An arginine on a strand of the LPS-assembly lipoprotein LptE from Alteromonadaceae marks the site considered here, where it lies among tyrosines and leucines, flanked by loops and helices. The binder is an 83-residue helical minibinder. All structures and changes in binding come from computational prediction, and none was measured in the laboratory.

Target sequence: MIRQLLTVLITTLALASCGFHLRSDKALPSNTDYLLVQASSQSALLVRALEKRMTVYRIDGGSSADPAKQASTITIQLEPEQLNRRLLSVFATGQVAEYELIYGVRYTVVFPDGEALKTSFEVLREYQDDPDQVLAKSRELNLVLSEMRLEAADRIIRLLSSQYAGK

Starting binder sequence: NDEDEDEQMKYVDMMRINYLADYFKYWSKLFGEDSPNGKLAMAAYYYFEKEIPKIENLEQAEKTHEAALSYYKYLKGELKKQQ

Modelled complex:
């Protein structure tokens, strides 16, 4: 029993140490220690999604500046989100319609030297609605929109390294 | 928090009003655009398309969504009479 516990413990420690640091290093540009997120109230839901992804990636940051990290801070200035739809198909006589949901994201990245870069992109999802299932489809749409915001947050973070390198 | 939940549900209701309006436009053609129900469906389509950008909060979104659902239920019932 003791030998089995030691073997499991040693194996677990080895696996944890190998994978932990690689993911953290890939999440931010090499000279970035802090992400300052600035947004209007009209982007609060995207800010929540971005904060969730920052926690997953162990990225220090938030809505308040850290004066001690000013030289290593990237600022993300979010513009109001845009939610649109495009009709993809309509079936005959009261059938369920299929839509493309279009989540538009626009923001400015401000680098530590004060230089700014405006960026925009869209996240797309297909969604099938049924007006006769009000509660079920409202819950589904709520989840789809939340997932689109999390994808947008991931893309904002992933783009930072290339945007920093290209300046 | 409660403000984030309200804002999310406002957008959900706005999107669902858009879906209902699309049904009204489609149904106007099925009724026949010159028929009384066809004209009602098209009028409902234009009305709700005009109302969506005026929605500022969840209370307004809920009231507009409820109105759109009432038109949907009525017109759906009228379509079944044609079967």
């Amino acid at each position: 029993m003791i030998r089995q516990l030691l073997t499991v413990l040693i194996t677990t420690l080895a696996l944890a140490s190998c994978g932990f640091h690689l993911r953290s290093d890939k999440a931010l540009p090499s000279n970035t220690d802090y992400l300052l997120v600035q947004a209007s109230s009209q982007s609060a839901l995207l800010v929540r999604a971005l904060e969730k992804r920052m926690t997953v990636y162990r990225i220090d940051g938030g809505s308040s500046a850290d004066p001690a990290k000013q030289a290593s801070t990237i600022t993300i200035q979010l513009e109001p989100e845009q939610l649109n739809r495009r009709l993809l198909s309509v079936f005959a006589t009261g059938q369920v319609a299929e839509y493309e949901l279009i989540y538009g994201v626009r923001y400015t990245v401000v680098f530590p030297d004060g230089e700014a870069l405006k960026t925009s992109f869209e996240v797309l999802r297909e969604y099938q609605d049924d007006p006769d299932q009000v509660l079920a489809k409202s819950r589904e749409l709520n989840l789809v929109l939340s997932e689109m915001r999390l994808e947008a947050a991931d893309r904002i973070i992933r783009l930072l390294s290339s945007q920093y390198a290209g300046k | 928090n409660d403000e984030d939940e309200d804002e999310q549900m406002k957008y959900v209701d706005m999107m669902r009003i858009n879906y209902l309006a699309d049904y009204f436009k489609y149904w106007s053609k099925l009724f026949g655009e010159d028929s009384p129900n066809g004209k009602l469906a098209m009028a409902a389509y234009y009305y709700f398309e005009k109302e969506i950008p005026k929605i500022e909060n969840l209370e307004q979104a809920e009231k507009t969504h409820e109105a759109a659902l009432s038109y949907y239920k009525y017109l759906k019932g009228e379509l079944k009479k044609q079967q």

The binder's first helix supplies most of the starting interface. Its Asn18, Tyr19 and Asp22 meet the target's strand arginine, Arg85, while its third helix reaches the target loop around Pro131. Each variant is made from, and compared with, the best design so far, called the incumbent. All mutations are in the binder.

## Variant 1: positions 26 and 72

The pair p.Tyr26Val + p.Tyr72Gly is predicted to weaken binding. In the starting design, binder Tyr26 rests on target Val90, Phe91 and Ala92, and binder Tyr72 lies against target Pro131 and Asp132. The variant cannot be placed reliably on the target. Losing either ring could matter, as could glycine's tendency to loosen a helix, but the effects cannot be separated.

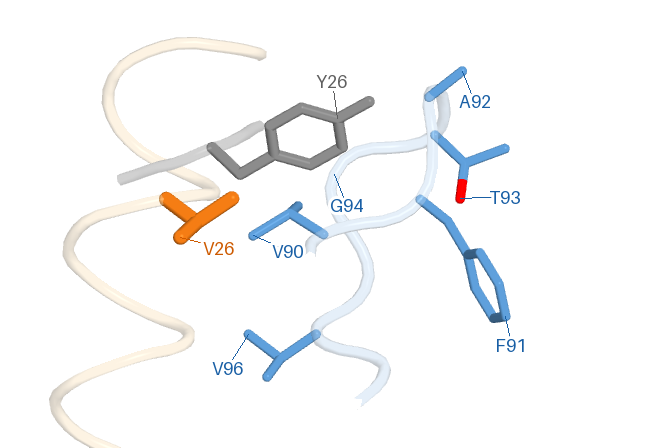
The p.Tyr26Val site near target Val90, Phe91 and Ala92, with the old side chain gray, the new one orange and target residues blue. In every panel, a dashed line is a polar contact in that particular model; the text goes by what most predictions agree on, which may be fewer bonds.

## Variant 2: position 8

With p.Gln8Trp, predicted affinity is lower. Binder Gln8 hydrogen-bonds to target Asn142, Ser146 and Arg149, and also to the backbone of that asparagine. No dependable pose emerges for the variant, but a bulky indole with no acceptor oxygen probably cannot sustain this polar network.

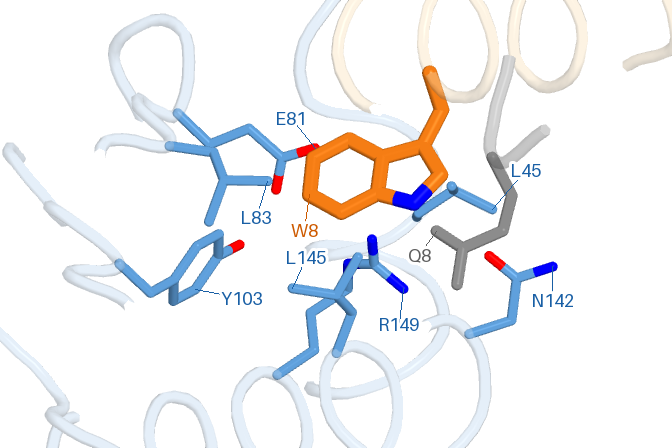
The p.Gln8Trp site with target Leu45, Asn142, Leu145 and Arg149.

## Variant 3: position 72

The modelled interface deteriorates with p.Tyr72His. The binder's tyrosine covers target Pro131 and Asp132, whereas the histidine's contacts are uncertain. Aromatic rings often stack well on proline, and the smaller, more polar imidazole may offer a poorer surface.

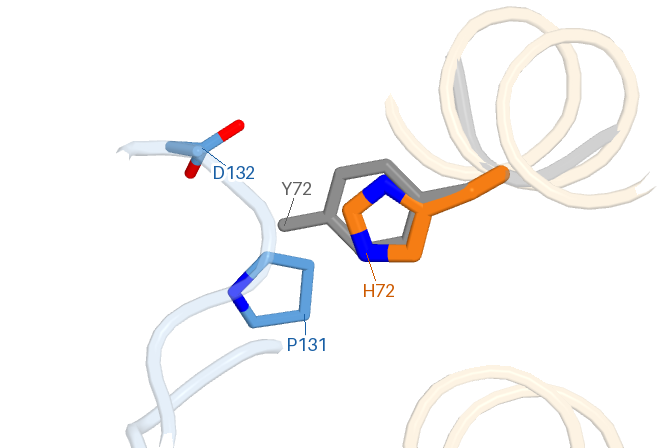
The p.Tyr72His variant laid onto the incumbent's pose, beside target Pro131 and Asp132.

## Variant 4: position 16

The mutation p.Arg16His is predicted to be harmful. Binder Arg16 forms a salt bridge with target Asp129 and lies against target Ser138, to which it also hydrogen-bonds. The new pose is unresolved, but histidine is shorter and mostly uncharged, so it plausibly lacks both reach and attraction here.

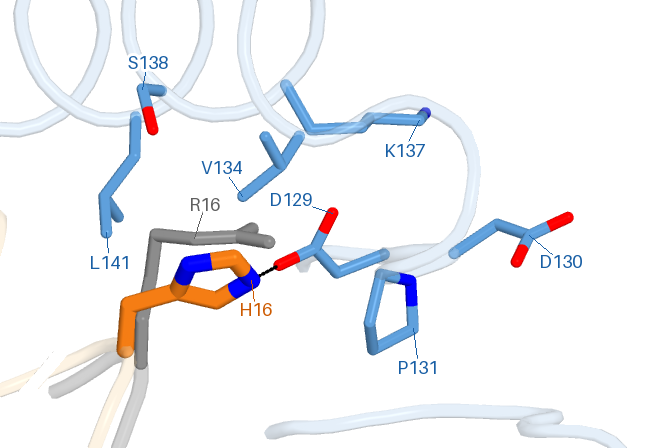
The p.Arg16His site with target Asp129, Val134 and Ser138.

## Variant 5: position 16

A binder carrying p.Arg16Gln is predicted to bind more weakly. Glutamine could in principle keep a hydrogen bond to target Ser138, but it has no charge to pair with target Asp129. Although the model settles on no trustworthy arrangement, the result suggests that polarity alone is insufficient.

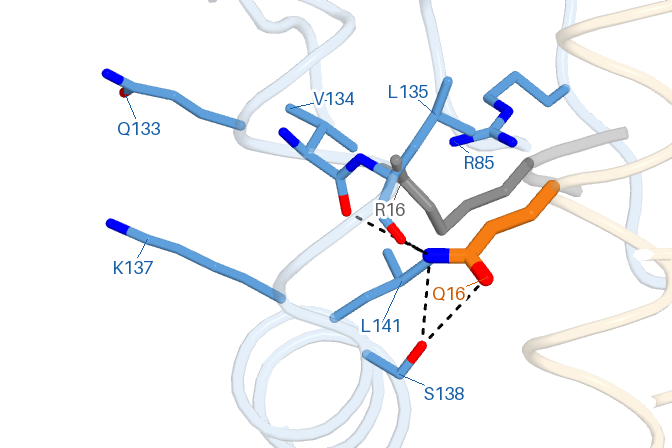
The p.Arg16Gln site with target Arg85, Leu135 and Ser138.

## Variant 6: position 16

Predicted affinity is lower with p.Arg16Pro. The side chain that reached target Asp129 and Ser138 is gone, and no replacement contacts can be assigned with confidence. Proline also lacks a backbone amide hydrogen and may distort the binder's main interface helix.

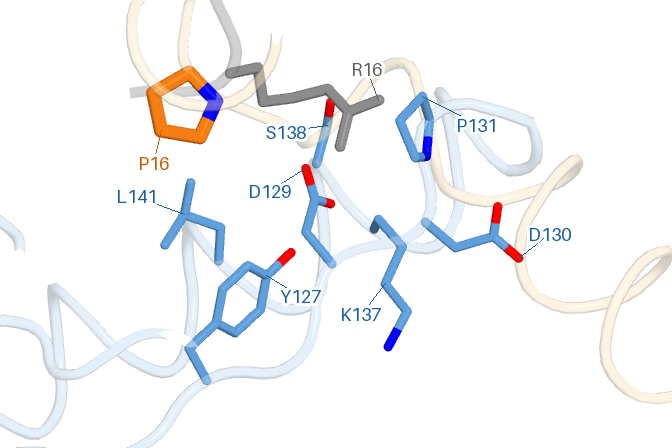
The p.Arg16Pro variant laid onto the incumbent's pose, near target Asp129 and Ser138.

## Variant 7: position 12

Introducing p.Val12Lys is predicted to weaken binding. Binder Val12 nestles against Ser138, Leu141 and Asn142 on a target helix. Where lysine would sit is unclear, but its length and the cost of burying its charge probably make it a poor substitute for a compact nonpolar group.

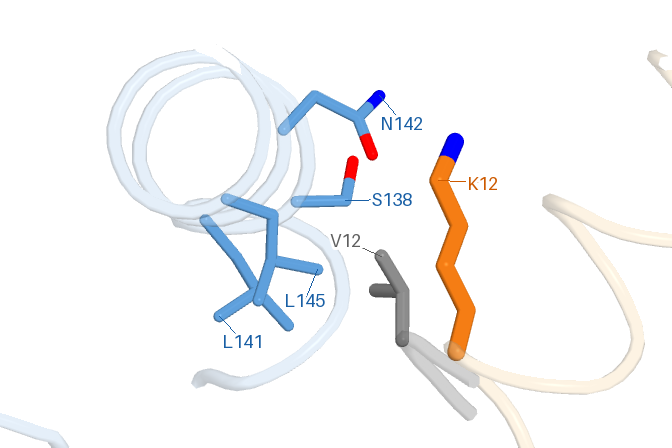
The p.Val12Lys site with target Ser138, Leu141, Asn142 and Leu145.

## Variant 8: positions 16 and 19

Together, p.Arg16Ala + p.Tyr19Val are predicted to be harmful. They remove the arginine that pairs with target Asp129 and the ring that contacts target Arg85, Tyr99, Tyr127 and Asp129. The small replacements yield no reliable pose, and neither can be blamed individually. The starting design remains the incumbent.

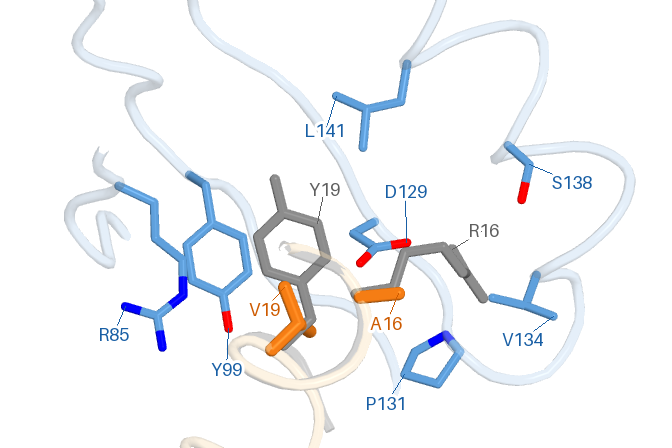
The p.Arg16Ala + p.Tyr19Val sites with target Arg85, Tyr99, Asp129 and Ser138.

## Variant 9: position 26

With p.Tyr26Asn, predicted affinity is much higher. Where the binder's tyrosine lay on target Val90, Phe91 and Ala92, asparagine sits against target Gly94 and hydrogen-bonds to its backbone. Binder Glu7 also gains contact with target Leu45. Glycine leaves the loop backbone accessible, which probably suits a short amide better than a large ring. This variant becomes the incumbent.

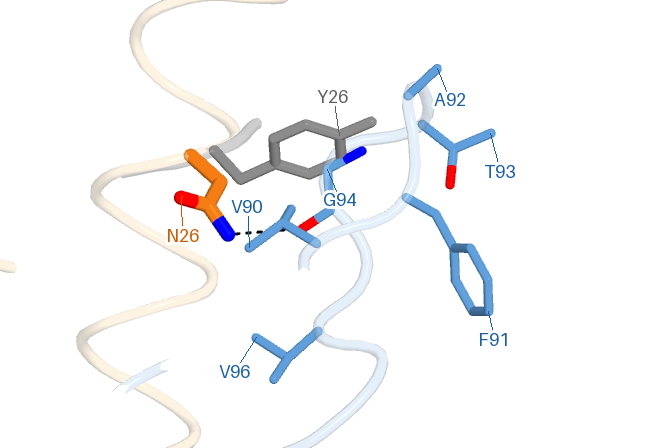
The p.Tyr26Asn site with target Val90, Phe91, Ala92 and Gly94.

## Variant 10: positions 16 and 23

The combination p.Arg16Lys + p.Tyr23Ile leaves predicted affinity about the same. Lysine keeps the contacts with target Ser138, but loses the salt bridge to target Asp129 and the hydrogen bonds that the incumbent's arginine makes to the backbone of target Asp130 and Val134. Isoleucine keeps tyrosine's contact with target Gln95 but gives up target Val96 and Pro131.

Elsewhere, binder Tyr11, Trp27 and Tyr72 gain hydrogen bonds to target Glu81, the Thr93 backbone and Gln95, respectively, while binder Met15, Leu20 and Leu69 lose nonpolar contacts. These changes may offset one another. The pair is not carried forward.

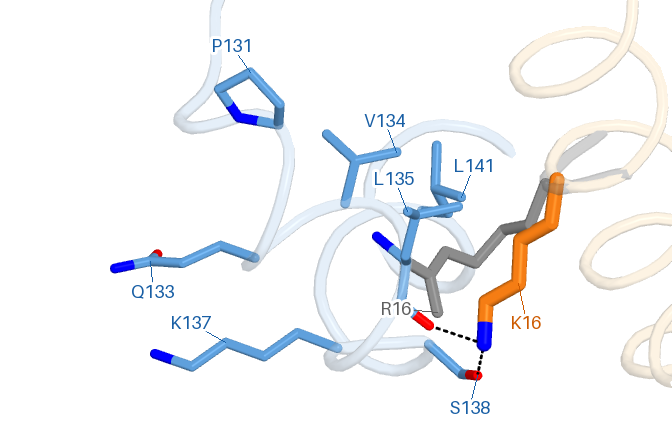
The p.Arg16Lys site with target Pro131, Val134 and Ser138.

## Variant 11: position 16

The modelled interface deteriorates sharply with p.Arg16Asn. The incumbent's arginine links target Asp129 and Ser138 with the nearby target backbone, whereas the variant has no credible pose. A short, neutral amide presumably cannot span this part of the site.

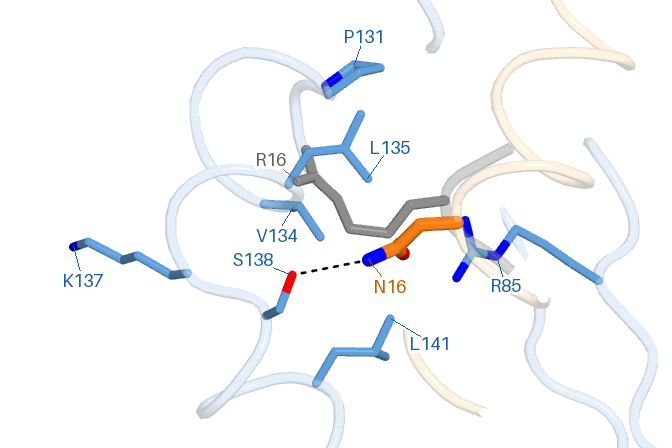
The p.Arg16Asn site with target Arg85, Val134 and Ser138.

## Variant 12: position 11

The mutation p.Tyr11Ile is predicted to strengthen binding greatly. In the incumbent, binder Tyr11 leans on target Leu45, while isoleucine only grazes target Leu45, Glu81, Leu83, Leu145 and Arg149. Its own contacts therefore do not explain the gain. Nearby, however, binder Gln8 gains packing against target Leu45 and Asn142, and binder Met15 against target Leu101. Removing the bulky ring may let these neighbors settle closer. The variant, which retains binder Asn26, becomes the incumbent.

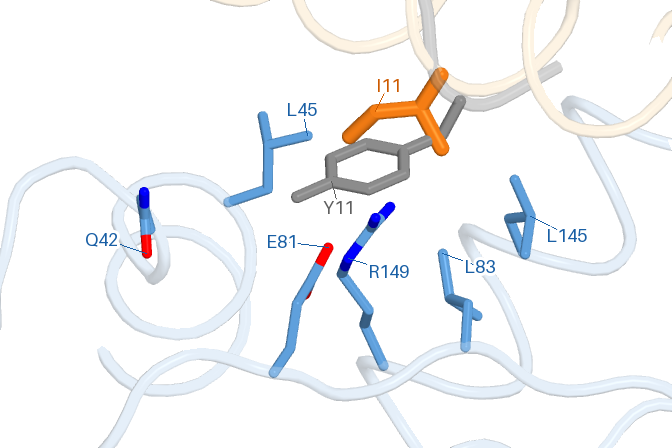
The p.Tyr11Ile site with target Leu45, Glu81, Leu83, Leu145 and Arg149.

## Variant 13: positions 19 and 23

With p.Tyr19Phe + p.Tyr23Ile, the design is predicted to bind more tightly. Phenylalanine preserves the contacts with target Arg85, Tyr99, Tyr127 and Asp129 and adds target Leu101 and Leu141, while its backbone hydrogen-bonds to target Tyr99. Isoleucine keeps target Gln95 but releases target Val96 and Pro131, and binder Tyr72 now touches and hydrogen-bonds to that glutamine. Binder Arg16 loses its bonds to the target backbone and its contact with target Lys137.

A ring without a hydroxyl may fit better beside the leucines, and the smaller isoleucine may make room for binder Tyr72. Neither mutation is tested alone, so the credit belongs to the pair, and both enter the incumbent.

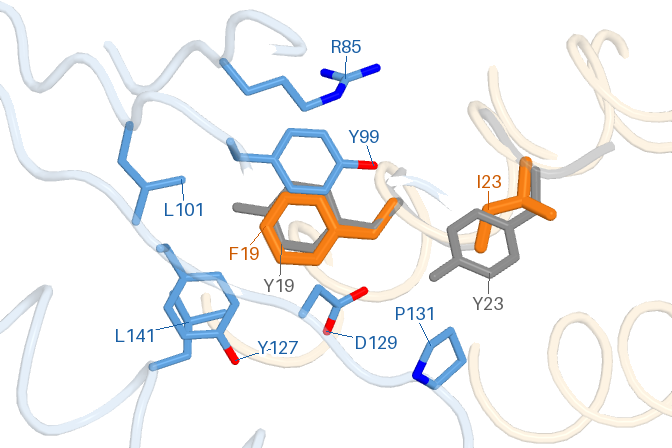
The p.Tyr19Phe + p.Tyr23Ile sites with target Arg85, Tyr99, Leu101, Pro131 and Leu141.

## Variant 14: position 16

Predicted affinity is far lower with p.Arg16Met. Methionine contacts target Leu135 instead of Asp129 and Ser138, and the binder shifts. Binder Ile11 gains contact with target Leu83, and binder Val12 and Asp13 with target Lys137, but binder Gln8 loses its hydrogen bonds to target Ser146 and the Asn142 backbone. Length without charge appears unable to hold the helix in place.

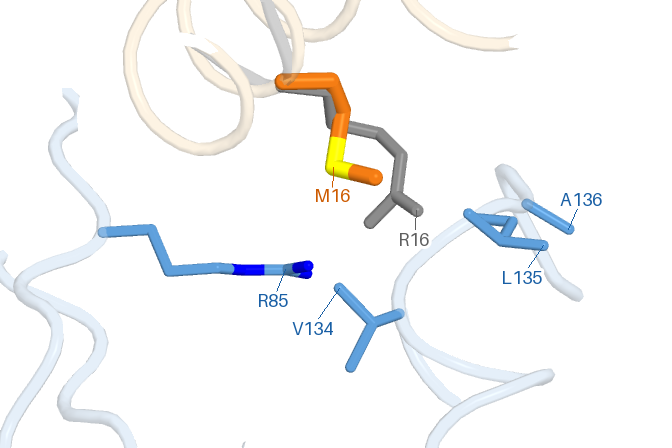
The p.Arg16Met site, with the old binder laid onto the new pose, near target Val134 and Leu135.

## Variant 15: position 16

On its own, p.Arg16Lys is predicted to be harmless, with essentially no change. Lysine retains the hydrogen bond and packing with target Ser138 and adds a hydrogen bond to the backbone of target Val134. The salt bridge to target Asp129 is absent, suggesting that a long, positive side chain matters more than that particular pairing. The incumbent keeps its arginine.

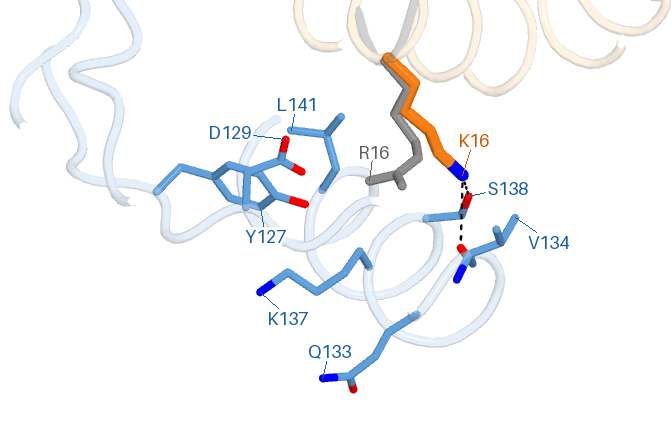
The p.Arg16Lys site with target Asp129, Val134 and Ser138.

## Variant 16: position 16

Applied to the current incumbent, p.Arg16Gln is predicted to weaken binding severely. Glutamine loses the salt bridge, hydrogen-bonds to target Arg85, Ser138 and the Leu135 backbone, and lies against target Leu135 and Leu141. These contacts belong to a displaced pose. Binder Met15 now meets target Leu83, Asn84 and Arg85, while binder Asp4 and Glu7 leave target Leu45 and binder Gln8 loses its bond to the target Asn142 backbone. The new local bonds apparently cannot compensate for the lost charge and altered alignment.

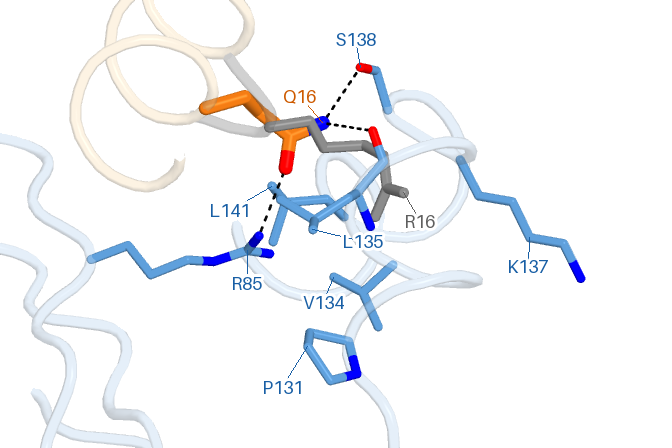
The p.Arg16Gln site with target Arg85, Leu135, Ser138 and Leu141.

## The resulting design and the target's preferences

The best design overall is variant 13, which carries p.Tyr11Ile + p.Tyr19Phe + p.Tyr23Ile + p.Tyr26Asn. Its interface is modelled with confidence, and its predicted affinity is much higher than that of the starting design.

Final binder sequence: NDEDEDEQMKIVDMMRINFLADIFKNWSKLFGEDSPNGKLAMAAYYYFEKEIPKIENLEQAEKTHEAALSYYKYLKGELKKQQ

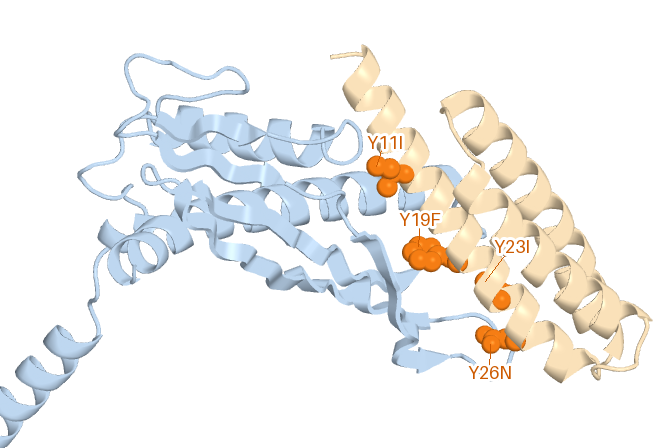
The whole final complex, with the target pale blue, the binder pale orange and side chains that differ from the start as orange spheres.

The predictions favor a helix with a nonpolar center held between polar anchors. Binder Val12, Met15 and Phe19 gather around target Leu141, with the aromatic ring also reaching the target's strands. The preferred anchors are glutamine at binder position 8 for target Asn142, Ser146 and Arg149, arginine or lysine at 16 beside target Ser138, and asparagine at 26 for the backbone of target Gly94. Isoleucine is favored over tyrosine at binder position 11, and is accommodated at 23 alongside Phe19. On the binder's third helix, tyrosine at 72 suits target Gln95, Pro131 and Asp132.

Salt bridges complete the modelled interface, although no variant tests these ones: binder Asp22 and Glu49 pair with target Arg85, binder Asp4 with target Arg48, and binder Lys76 with target Asp132. In the binder, the predictions disfavor a neutral or short residue at 16, tryptophan at 8, lysine at 12 and histidine at 72.